A surface made largely of loops poses an awkward chemical problem: nonpolar side chains, exposed backbone groups and charges lie side by side, and a binder must cover the first without stranding the others. Here that surface belonged to a bacterial Rieske 2Fe-2S domain-containing protein, and the binder was a nanobody. All structures and binding outcomes below were computed, not measured.

Target sequence: MTEYKKVCPASEIPEGEAVRVEVDGVPVALVRTEGEIYACHDVCTHEEVPLSEGDIEGTTIECWLHGSCFDLLTGQPTSLPATEPVAIYPVKIDGDDVLVAVDDKKG

Starting nanobody: EVQLVESGGGLVQAGGSLRLSCVASGITISDYVMAWYRQPPGNERDWVATIRDDRTRYADSVKGRFTVSRDNAKNTLYLQMNSLEPEDTATYYCWDNPRMIWGQGTLVTVSS

Structure prediction before any mutation:
Amino acid sequence: MTEYKKVCPASEIPEGEAVRVEVDGVPVALVRTEGEIYACHDVCTHEEVPLSEGDIEGTTIECWLHGSCFDLLTGQPTSLPATEPVAIYPVKIDGDDVLVAVDDKKG
Amino acid sequence: EVQLVESGGGLVQAGGSLRLSCVASGITISDYVMAWYRQPPGNERDWVATIRDDRTRYADSVKGRFTVSRDNAKNTLYLQMNSLEPEDTATYYCWDNPRMIWGQGTLVTVSS
């Protein structure tokens, strides 16, 4: 069952920027781009650096260490060297509240 | 528990079409990033298509031929495969993000 938790106001996530939050101990990057807010795991699958410190272009976030890019919609890497997807978390906006669901432990 | 059950695979001639289904239980698929992967014989699983909300993404090798969709009322993910080629022969798997859980797969064989 999807269990959303309030994490921050949507107004605290500027366009083109990423904000790191922790949800039940899980590091999450919140990214606003092209008017949408996305939530992904804040650890690059190639070198384990925070994705929230990376550059955002369109729906792509780029890890700063070796330039691996990930599609925020799908979690798929879109450029080498990363070859494994990053976790993408459900997100919704309720009024000005950003709500995120991290992995449901037992359906 | 979360379960993903694929069906609709079979033998089809090159140039033909086939529609795969994935019925999910234990999750509400409209909340998640859902995807199709395929594993050709003797090879690793390759990403095929992803759907989140109303937005879709496709691997270059299937773009324009495959369409991913879902029916939220039936909690079912679909893959419409058109203009099939022998290289599309694979076991096709339904998959979700972030749990990264696989179904059992459904075999598609495309004969020339």
């Amino acid at each position: 069952m999807t269990e959303y938790k309030k994490v921050c106001p949507a107004s605290e996530i500027p366009e083109g920027e990423a904000v790191r939050v922790e949800v039940d101990g899980v590091p999450v990057a919140l990214v606003r781009t092209e008017g949408e807010i996305y939530a992904c795991h804040d650890v690059c699958t190639h070198e384990e650096v925070p994705l929230s410190e990376g550059d955002i272009e369109g729906t792509t976030i780029e890890c700063w260490l070796h330039g691996s890019c990930f599609d925020l919609l799908t979690g798929q890497p879109t450029s080498l060297p990363a070859t494994e997807p990053v976790a993408i978390y459900p997100v919704k906006i309720d009024g000005d509240d950003v709500l995120v669901a991290v992995d449901d432990k037992k359906g | 528990e979360v379960q993903l059950v694929e069906s609709g695979g079979g033998l089809v001639q090159a140039g033909g079409s086939l529609r795969l289904s994935c019925v999910a239980s234990g999750i509400t698929i409209s909340d998640y990033v859902m995807a199709w992967y395929r594993q050709p014989p003797g090879n690793e699983r390759d990403w095929v298509a992803t759907i989140r909300d109303d937005r879709t993404r496709y691997a270059d090798s299937v773009k324009g031929r495959f369409t991913v969709s879902r029916d939220n009322a039936k909690n079912t993910l679909y893959l419409q495969m058109n203009s099939l080629e022998p290289e599309d022969t694979a076991t096709y798997y339904c998959w979700d993000n972030p749990r990264m859980i696989w179904g059992q797969g459904t075999l598609v064989t495309v004969s020339s």

Residues are numbered sequentially along each chain, not by an antibody scheme. At the start, the binder's CDR2 lay against target Leu73 and Thr74, its CDR3 ran along the stretch from Pro85 to Asp104, and its CDR1 reached Thr2 and Pro90. Each mutant was built on, and compared with, the best design so far.

With Tyr32Phe+Arg99Pro, the binder was predicted to hold the target less firmly. Tyr32 in CDR1 had hydrogen-bonded to target Thr2 and packed against Pro90, while Arg99 in CDR3 had formed a salt bridge with Asp104. Neither new side chain could supply those polar bonds, and the mutant found no reliable placement.

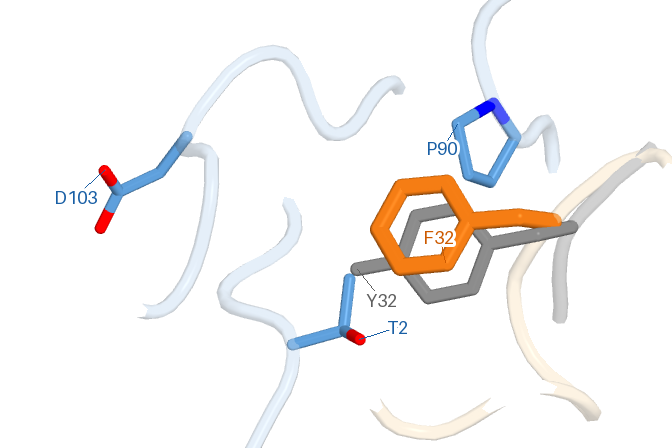
Tyr32Phe near target Thr2, Pro90 and Asp103, with the old side chain gray, the new one orange and target residues blue. Dashes in these pictures mark polar contacts in a single prediction; a bond that most other predictions lack is treated as absent in the text.

The Tyr32Phe+Arg57Ile mutant was expected to bind about as well as the starting design, which stayed in place. Phe32 lost the bond to target Thr2 but touched Pro90 and Asp104. In CDR2, Ile57 gave up arginine's salt bridge to Asp71 while still covering Leu73 and Thr74. New contacts from binder Arg52 may have offset the losses.

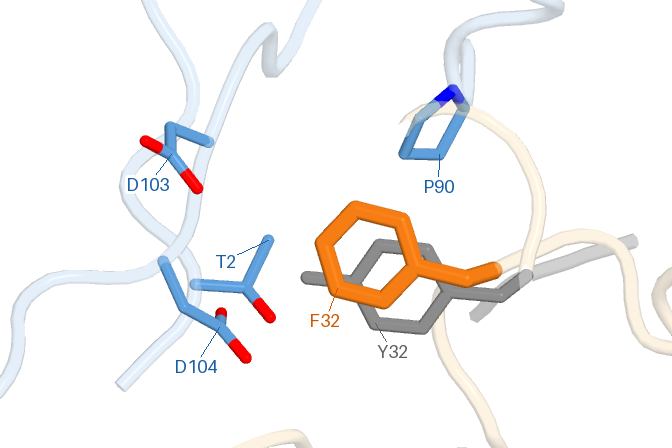
Tyr32Phe with target Thr2, Pro90, Asp103 and Asp104.

What Asp31Gly+Tyr32Phe+Trp95Asp did, in the prediction, was sharply reduce binding. It removed the CDR1 hydrogen bonds to target Thr2 and put a charge where Trp95 in CDR3 had rested on Pro85. Carboxylate is a poor partner for a proline ring, though no single mutation could be blamed.

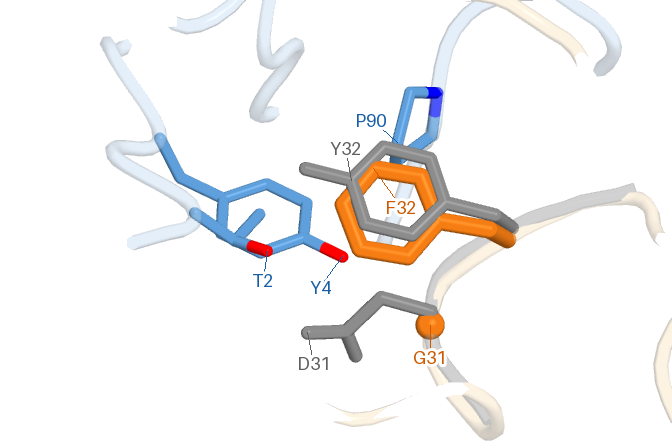
Tyr32Phe and Asp31Gly laid onto the earlier pose, near target Thr2, Tyr4 and Pro90.

Arg99Pro alone was a predicted affinity-reducing change. The salt bridge to target Asp104 was no longer possible, and no dependable pose emerged. In this setting, CDR3 apparently needed that charge pair or a less constrained backbone.

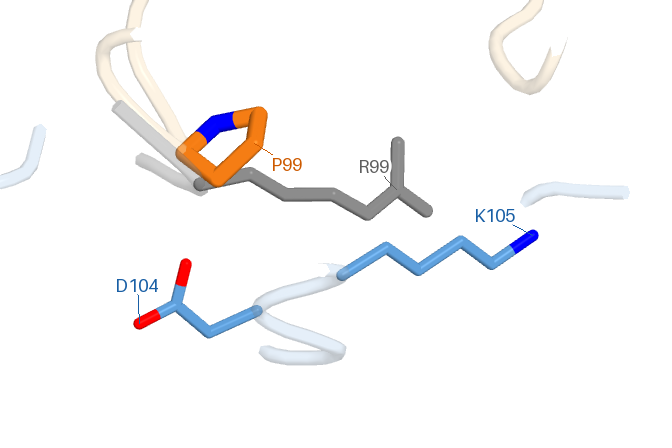
Arg99Pro beside target Asp104 and Lys105.

With Asp31His+Met100Gln, the modelled hold on the target tightened, and both mutations were carried forward. His31 only grazed target Tyr4 and Pro90, where aspartate had bonded to Thr2. Gln100 in CDR3 made no lasting contact, where methionine had covered Pro85 and Ala87. Binder Tyr32 gained packing against Thr2, but the contacts did not really explain the improvement.

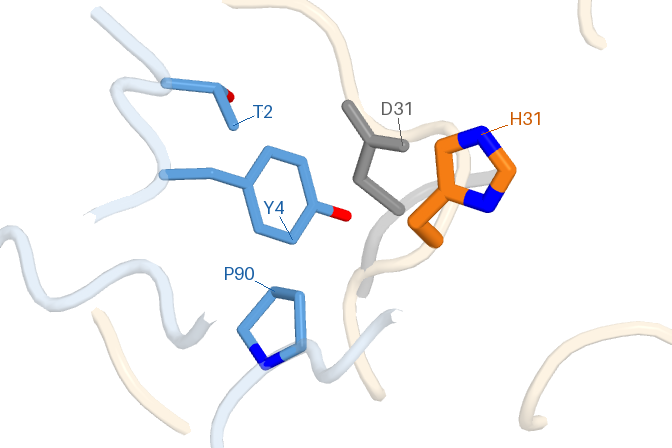
Asp31His near target Thr2, Tyr4 and Pro90.

With Tyr32Trp+Asn97His, the binder was predicted to grip far less firmly. Asn97 in CDR3 had hydrogen-bonded to the target backbone at Thr74, Val86 and Ile88, a job suited to a compact amide that both donates and accepts. Histidine may have fitted badly there, or tryptophan may have crowded Pro90.

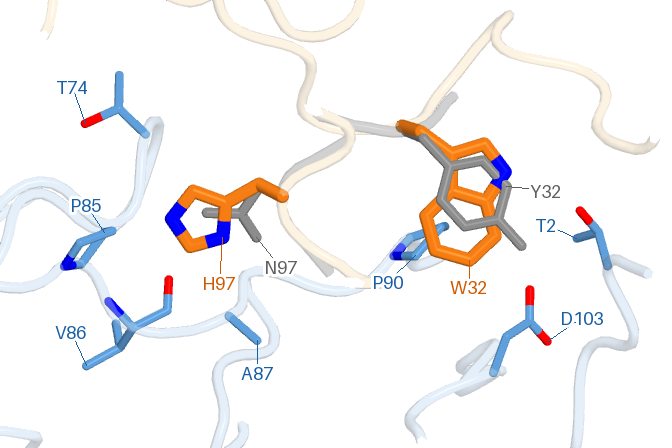
Asn97His and Tyr32Trp laid onto the earlier pose, with target Thr2, Thr74, Val86 and Pro90.

The Tyr32Gly+Asn97Leu+Gln100Arg mutant was expected to bind much more weakly than the best design so far, and it had no convincing pose. Glycine removed the ring from target Pro90, leucine could not replace Asn97's bonds to the backbone, and arginine added charge at a position that had lacked steady contact. Any of these could have contributed.

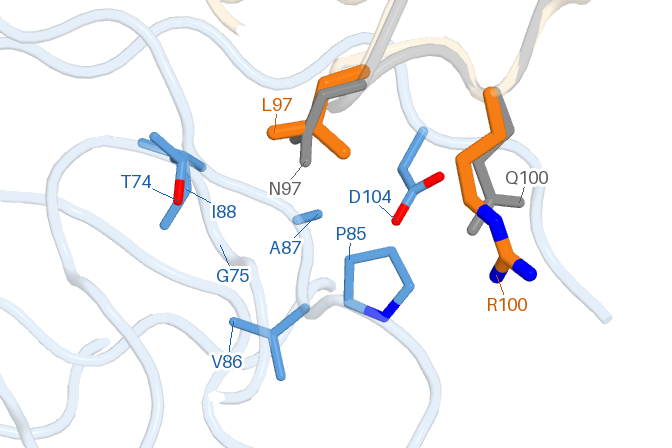
Asn97Leu and Gln100Arg laid onto the earlier pose, near target Thr74, Val86, Ala87 and Ile88.

What Tyr32Trp+Arg99Leu did was greatly reduce predicted binding. Arg99 had by now paired with target Asp103, which leucine could not do, and tryptophan again enlarged the ring beside Thr2 and Pro90. Without a trustworthy pose, their effects could not be separated.

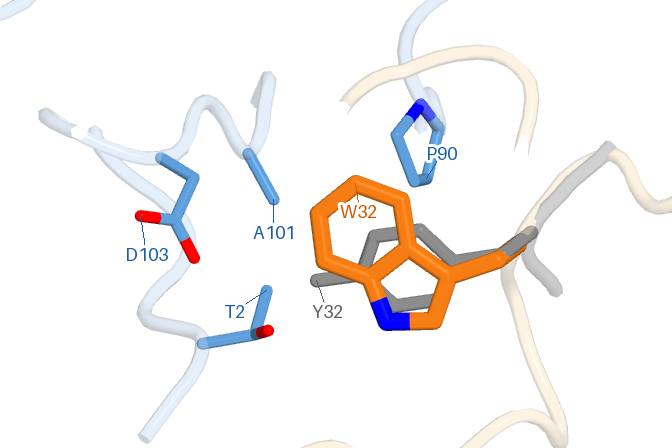
Tyr32Trp with target Thr2, Pro90, Ala101 and Asp103.

Arg57Trp was computed to be an affinity-reducing change. Tryptophan still lay against target Leu73 and Thr74, but the salt bridge to Asp71 disappeared, as did one between binder Arg55 and target Glu36. Since isoleucine had been tolerated here alongside Tyr32Phe, the bulky ring may have mattered as well as the lost charge.

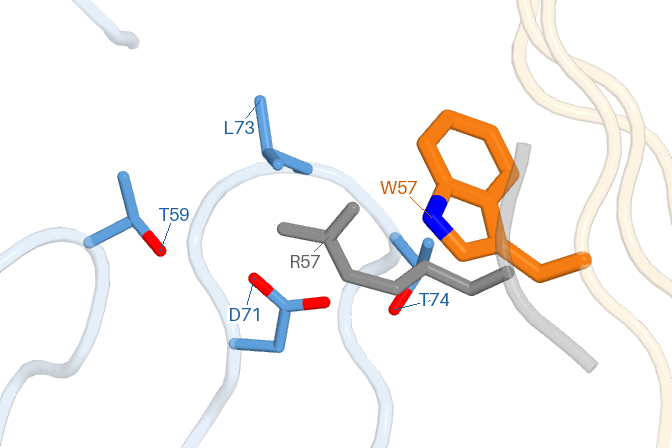
Arg57Trp with target Thr59, Asp71, Leu73 and Thr74.

With Thr50Asn+Arg52His+Asn97Val, the predicted hold loosened greatly. In CDR2, Thr50 had sat against target Thr74, and Arg52 against Tyr38 and Leu73. Both were altered just as valine removed the amide that bonded to the target backbone, so two neighboring anchors were probably disturbed together.

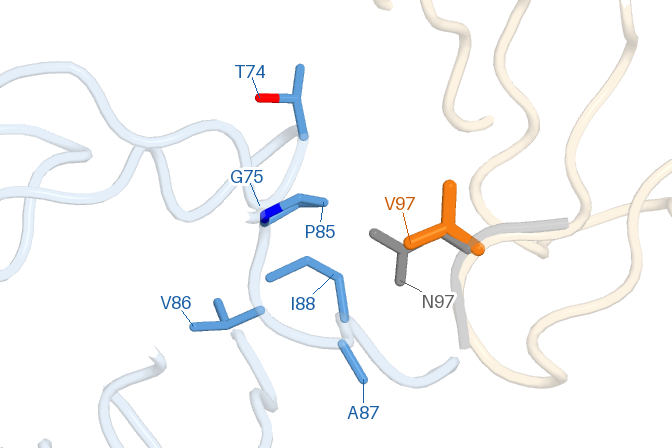
Asn97Val laid onto the earlier pose, with target Thr74, Val86, Ala87 and Ile88.

With Thr50Tyr+Arg57Lys, the modelled binder held the target far less firmly and lacked a clear placement. Lysine retained the charge that had paired with target Asp71, so the likelier culprit was a large tyrosine where a small threonine had met Thr74.

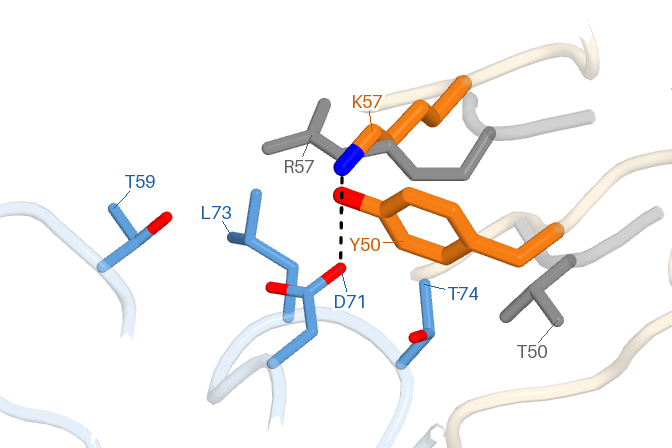
Arg57Lys and Thr50Tyr near target Thr59, Asp71, Leu73 and Thr74.

The Ile27Met+Arg57Ile+Arg99Pro mutant was expected to bind much more strongly, and it became the best design so far. The pose shifted. Met27 in CDR1 reached target Lys105, where isoleucine had made no steady contact. Ile57 kept Leu73, and Pro99 packed against Asp103 and Lys105, both at the expense of salt bridges. Binder Ser30 now hydrogen-bonded to Asp104, while Tyr32 left Thr2 for Ile88 and the Tyr89 backbone. Arg99Pro alone had weakened predicted binding, so its value seemed to depend on the surrounding sequence and pose.

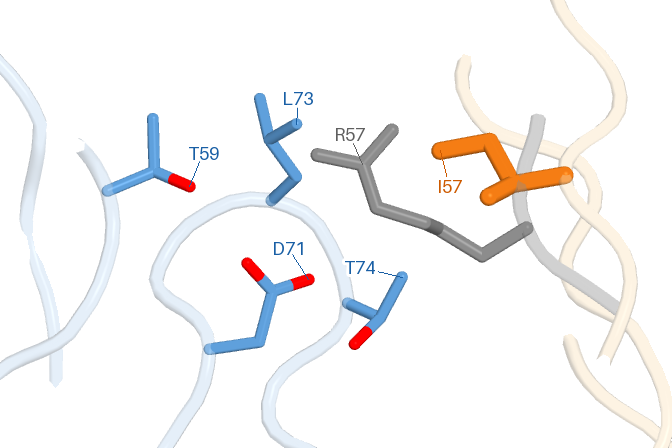
Arg57Ile with target Thr59, Asp71, Leu73 and Thr74.

What Ser30Arg+Gln100Lys did was cut predicted binding steeply. Ser30 in CDR1 had bonded to target Asp104, and Gln100 had come to rest on Ala87. Arginine might seem a natural partner for aspartate, but its length may not have suited the gap, and either new charge could have been repelled by Lys105.

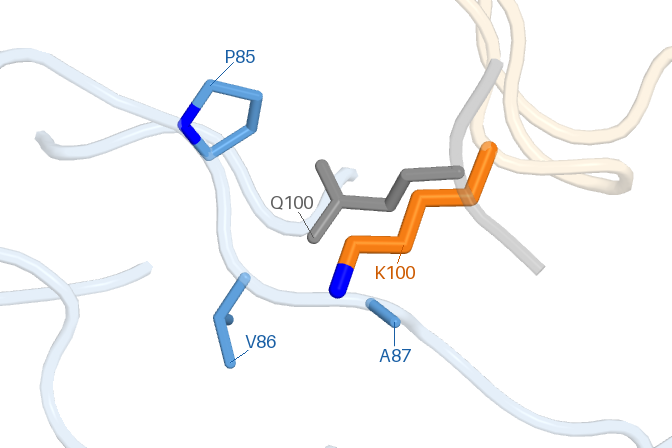
Gln100Lys beside target Pro85, Val86 and Ala87.

Ser30Glu was a strongly affinity-reducing change in the prediction. Glutamate made no lasting contact, and binder Tyr32 also lost its bond to the target's Tyr89 backbone. A small hydroxyl can donate a hydrogen bond to Asp104, whereas a carboxylate cannot and would presumably be repelled.

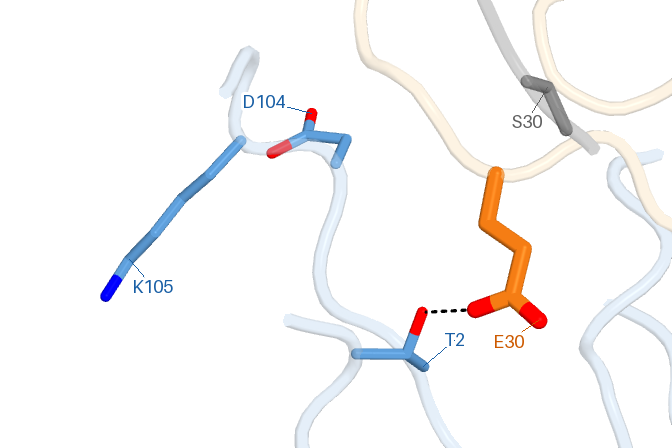
Ser30Glu near target Thr2, Asp104 and Lys105.

With Thr50Ile+Arg55Asn, the computed hold loosened drastically, leaving no reliable pose. Arg55 in CDR2 had only brushed target Leu73, whereas Thr50 had packed against Thr74. This again hinted that position 50 needed its small polar side chain, although it was never changed alone.

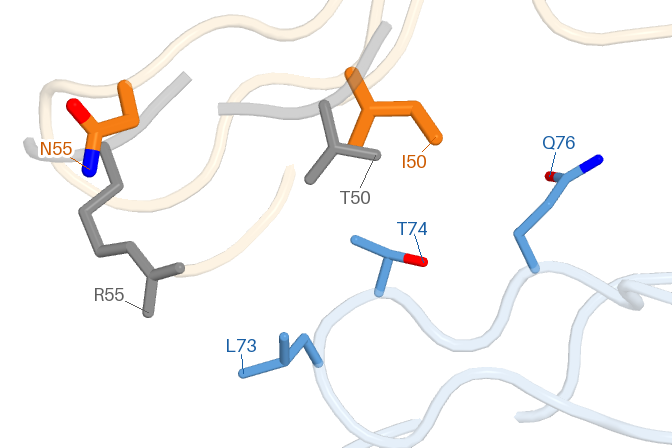
Thr50Ile and Arg55Asn with target Leu73, Thr74 and Gln76.

With Tyr32Phe, the binder was predicted to hold the target more firmly, and the mutation was kept. The ring still packed against target Ile88, Tyr89 and Pro90 but gave up its bond to the Tyr89 backbone. Binder Asn97 gained contact with Ala87, and the Pro99 backbone bonded to Lys105. Earlier mutants containing Phe32 had shown no gain, but the ring now occupied a more nonpolar spot, where the hydroxyl was perhaps a burden.

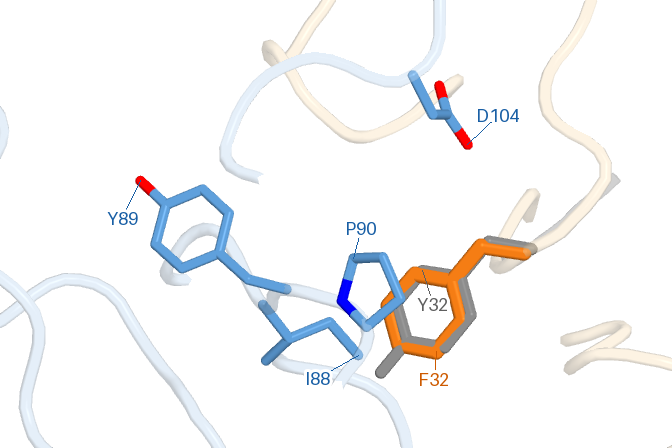
Tyr32Phe with target Ile88, Tyr89, Pro90 and Asp104.

The Ser30Ala+Arg52His mutant was expected to bind far more weakly. Ala30 could not bond to target Asp104 and merely grazed Thr2. Arg52 had packed against Leu73 and bonded to its backbone, but His52 turned up at Tyr89 and Val91, suggesting that the binder had slid out of register.

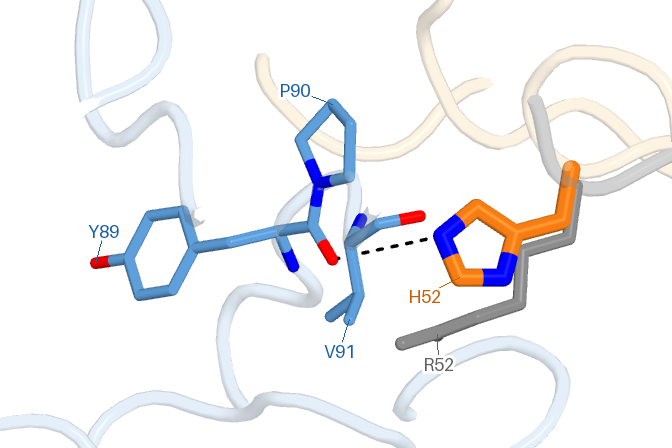
Arg52His with target Tyr89, Pro90 and Val91, the old binder laid onto the new pose.

What Pro99His did was severely reduce predicted binding, with no settled pose. Proline had fitted against target Asp103 and Lys105, its backbone bonding to the latter. In this arrangement its rigid ring probably held the CDR3 turn in a shape that histidine could not maintain.

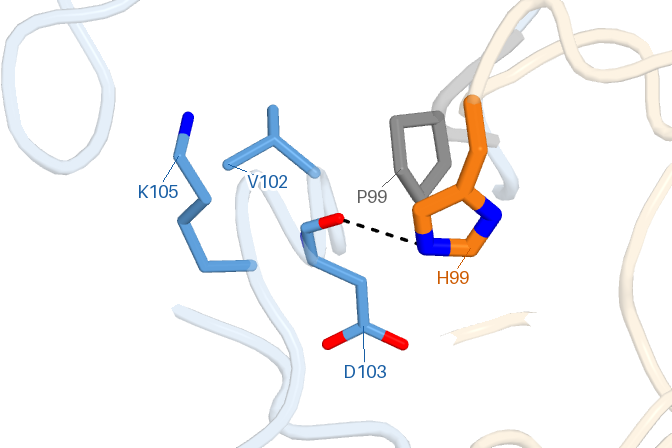
Pro99His beside target Val102, Asp103 and Lys105.

The best design overall carried Ile27Met+Asp31His+Tyr32Phe+Arg57Ile+Arg99Pro+Met100Gln. It had a confidently modelled interface and was predicted to bind far better than the start.

Final nanobody: EVQLVESGGGLVQAGGSLRLSCVASGMTISHFVMAWYRQPPGNERDWVATIRDDRTIYADSVKGRFTVSRDNAKNTLYLQMNSLEPEDTATYYCWDNPPQIWGQGTLVTVSS

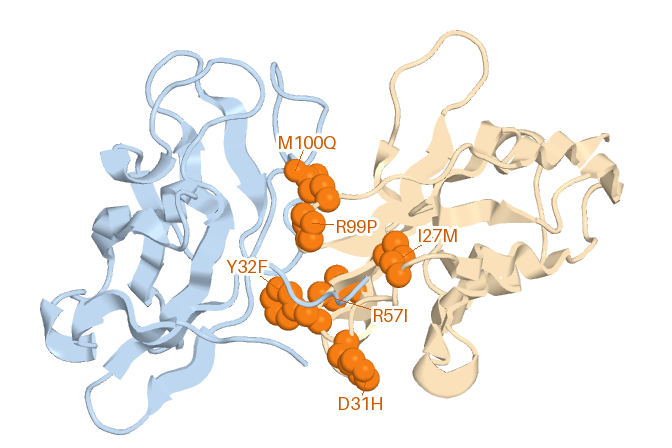
The final complex, with the target pale blue, the binder pale orange and side chains that differ from the start shown as orange spheres.

The predictions favored a binder that covered the target's nonpolar patches and met nearby polar groups with compact partners. That meant phenylalanine at binder position 32 against target Ile88, Tyr89 and Pro90, and serine at 30 for Asp104. In CDR3, Trp95 covered Pro85, Asn97 bonded to the Ile88 backbone, and Pro98 and Pro99 followed the target's tail, where Lys105 met binder Met27 and Asp96. In CDR2, Thr50, Arg52 and Ile57 held Leu73 and Thr74.

The predictions disfavored an acid at 30, tryptophan at 57 and, in the final pose, histidine at 99. Replacing Thr50, Arg52, Trp95 or Asn97, or putting tryptophan at 32, also looked risky, though these were tried only in combination. The starting salt bridges could be given up, but only when the rest of the binder suited the change.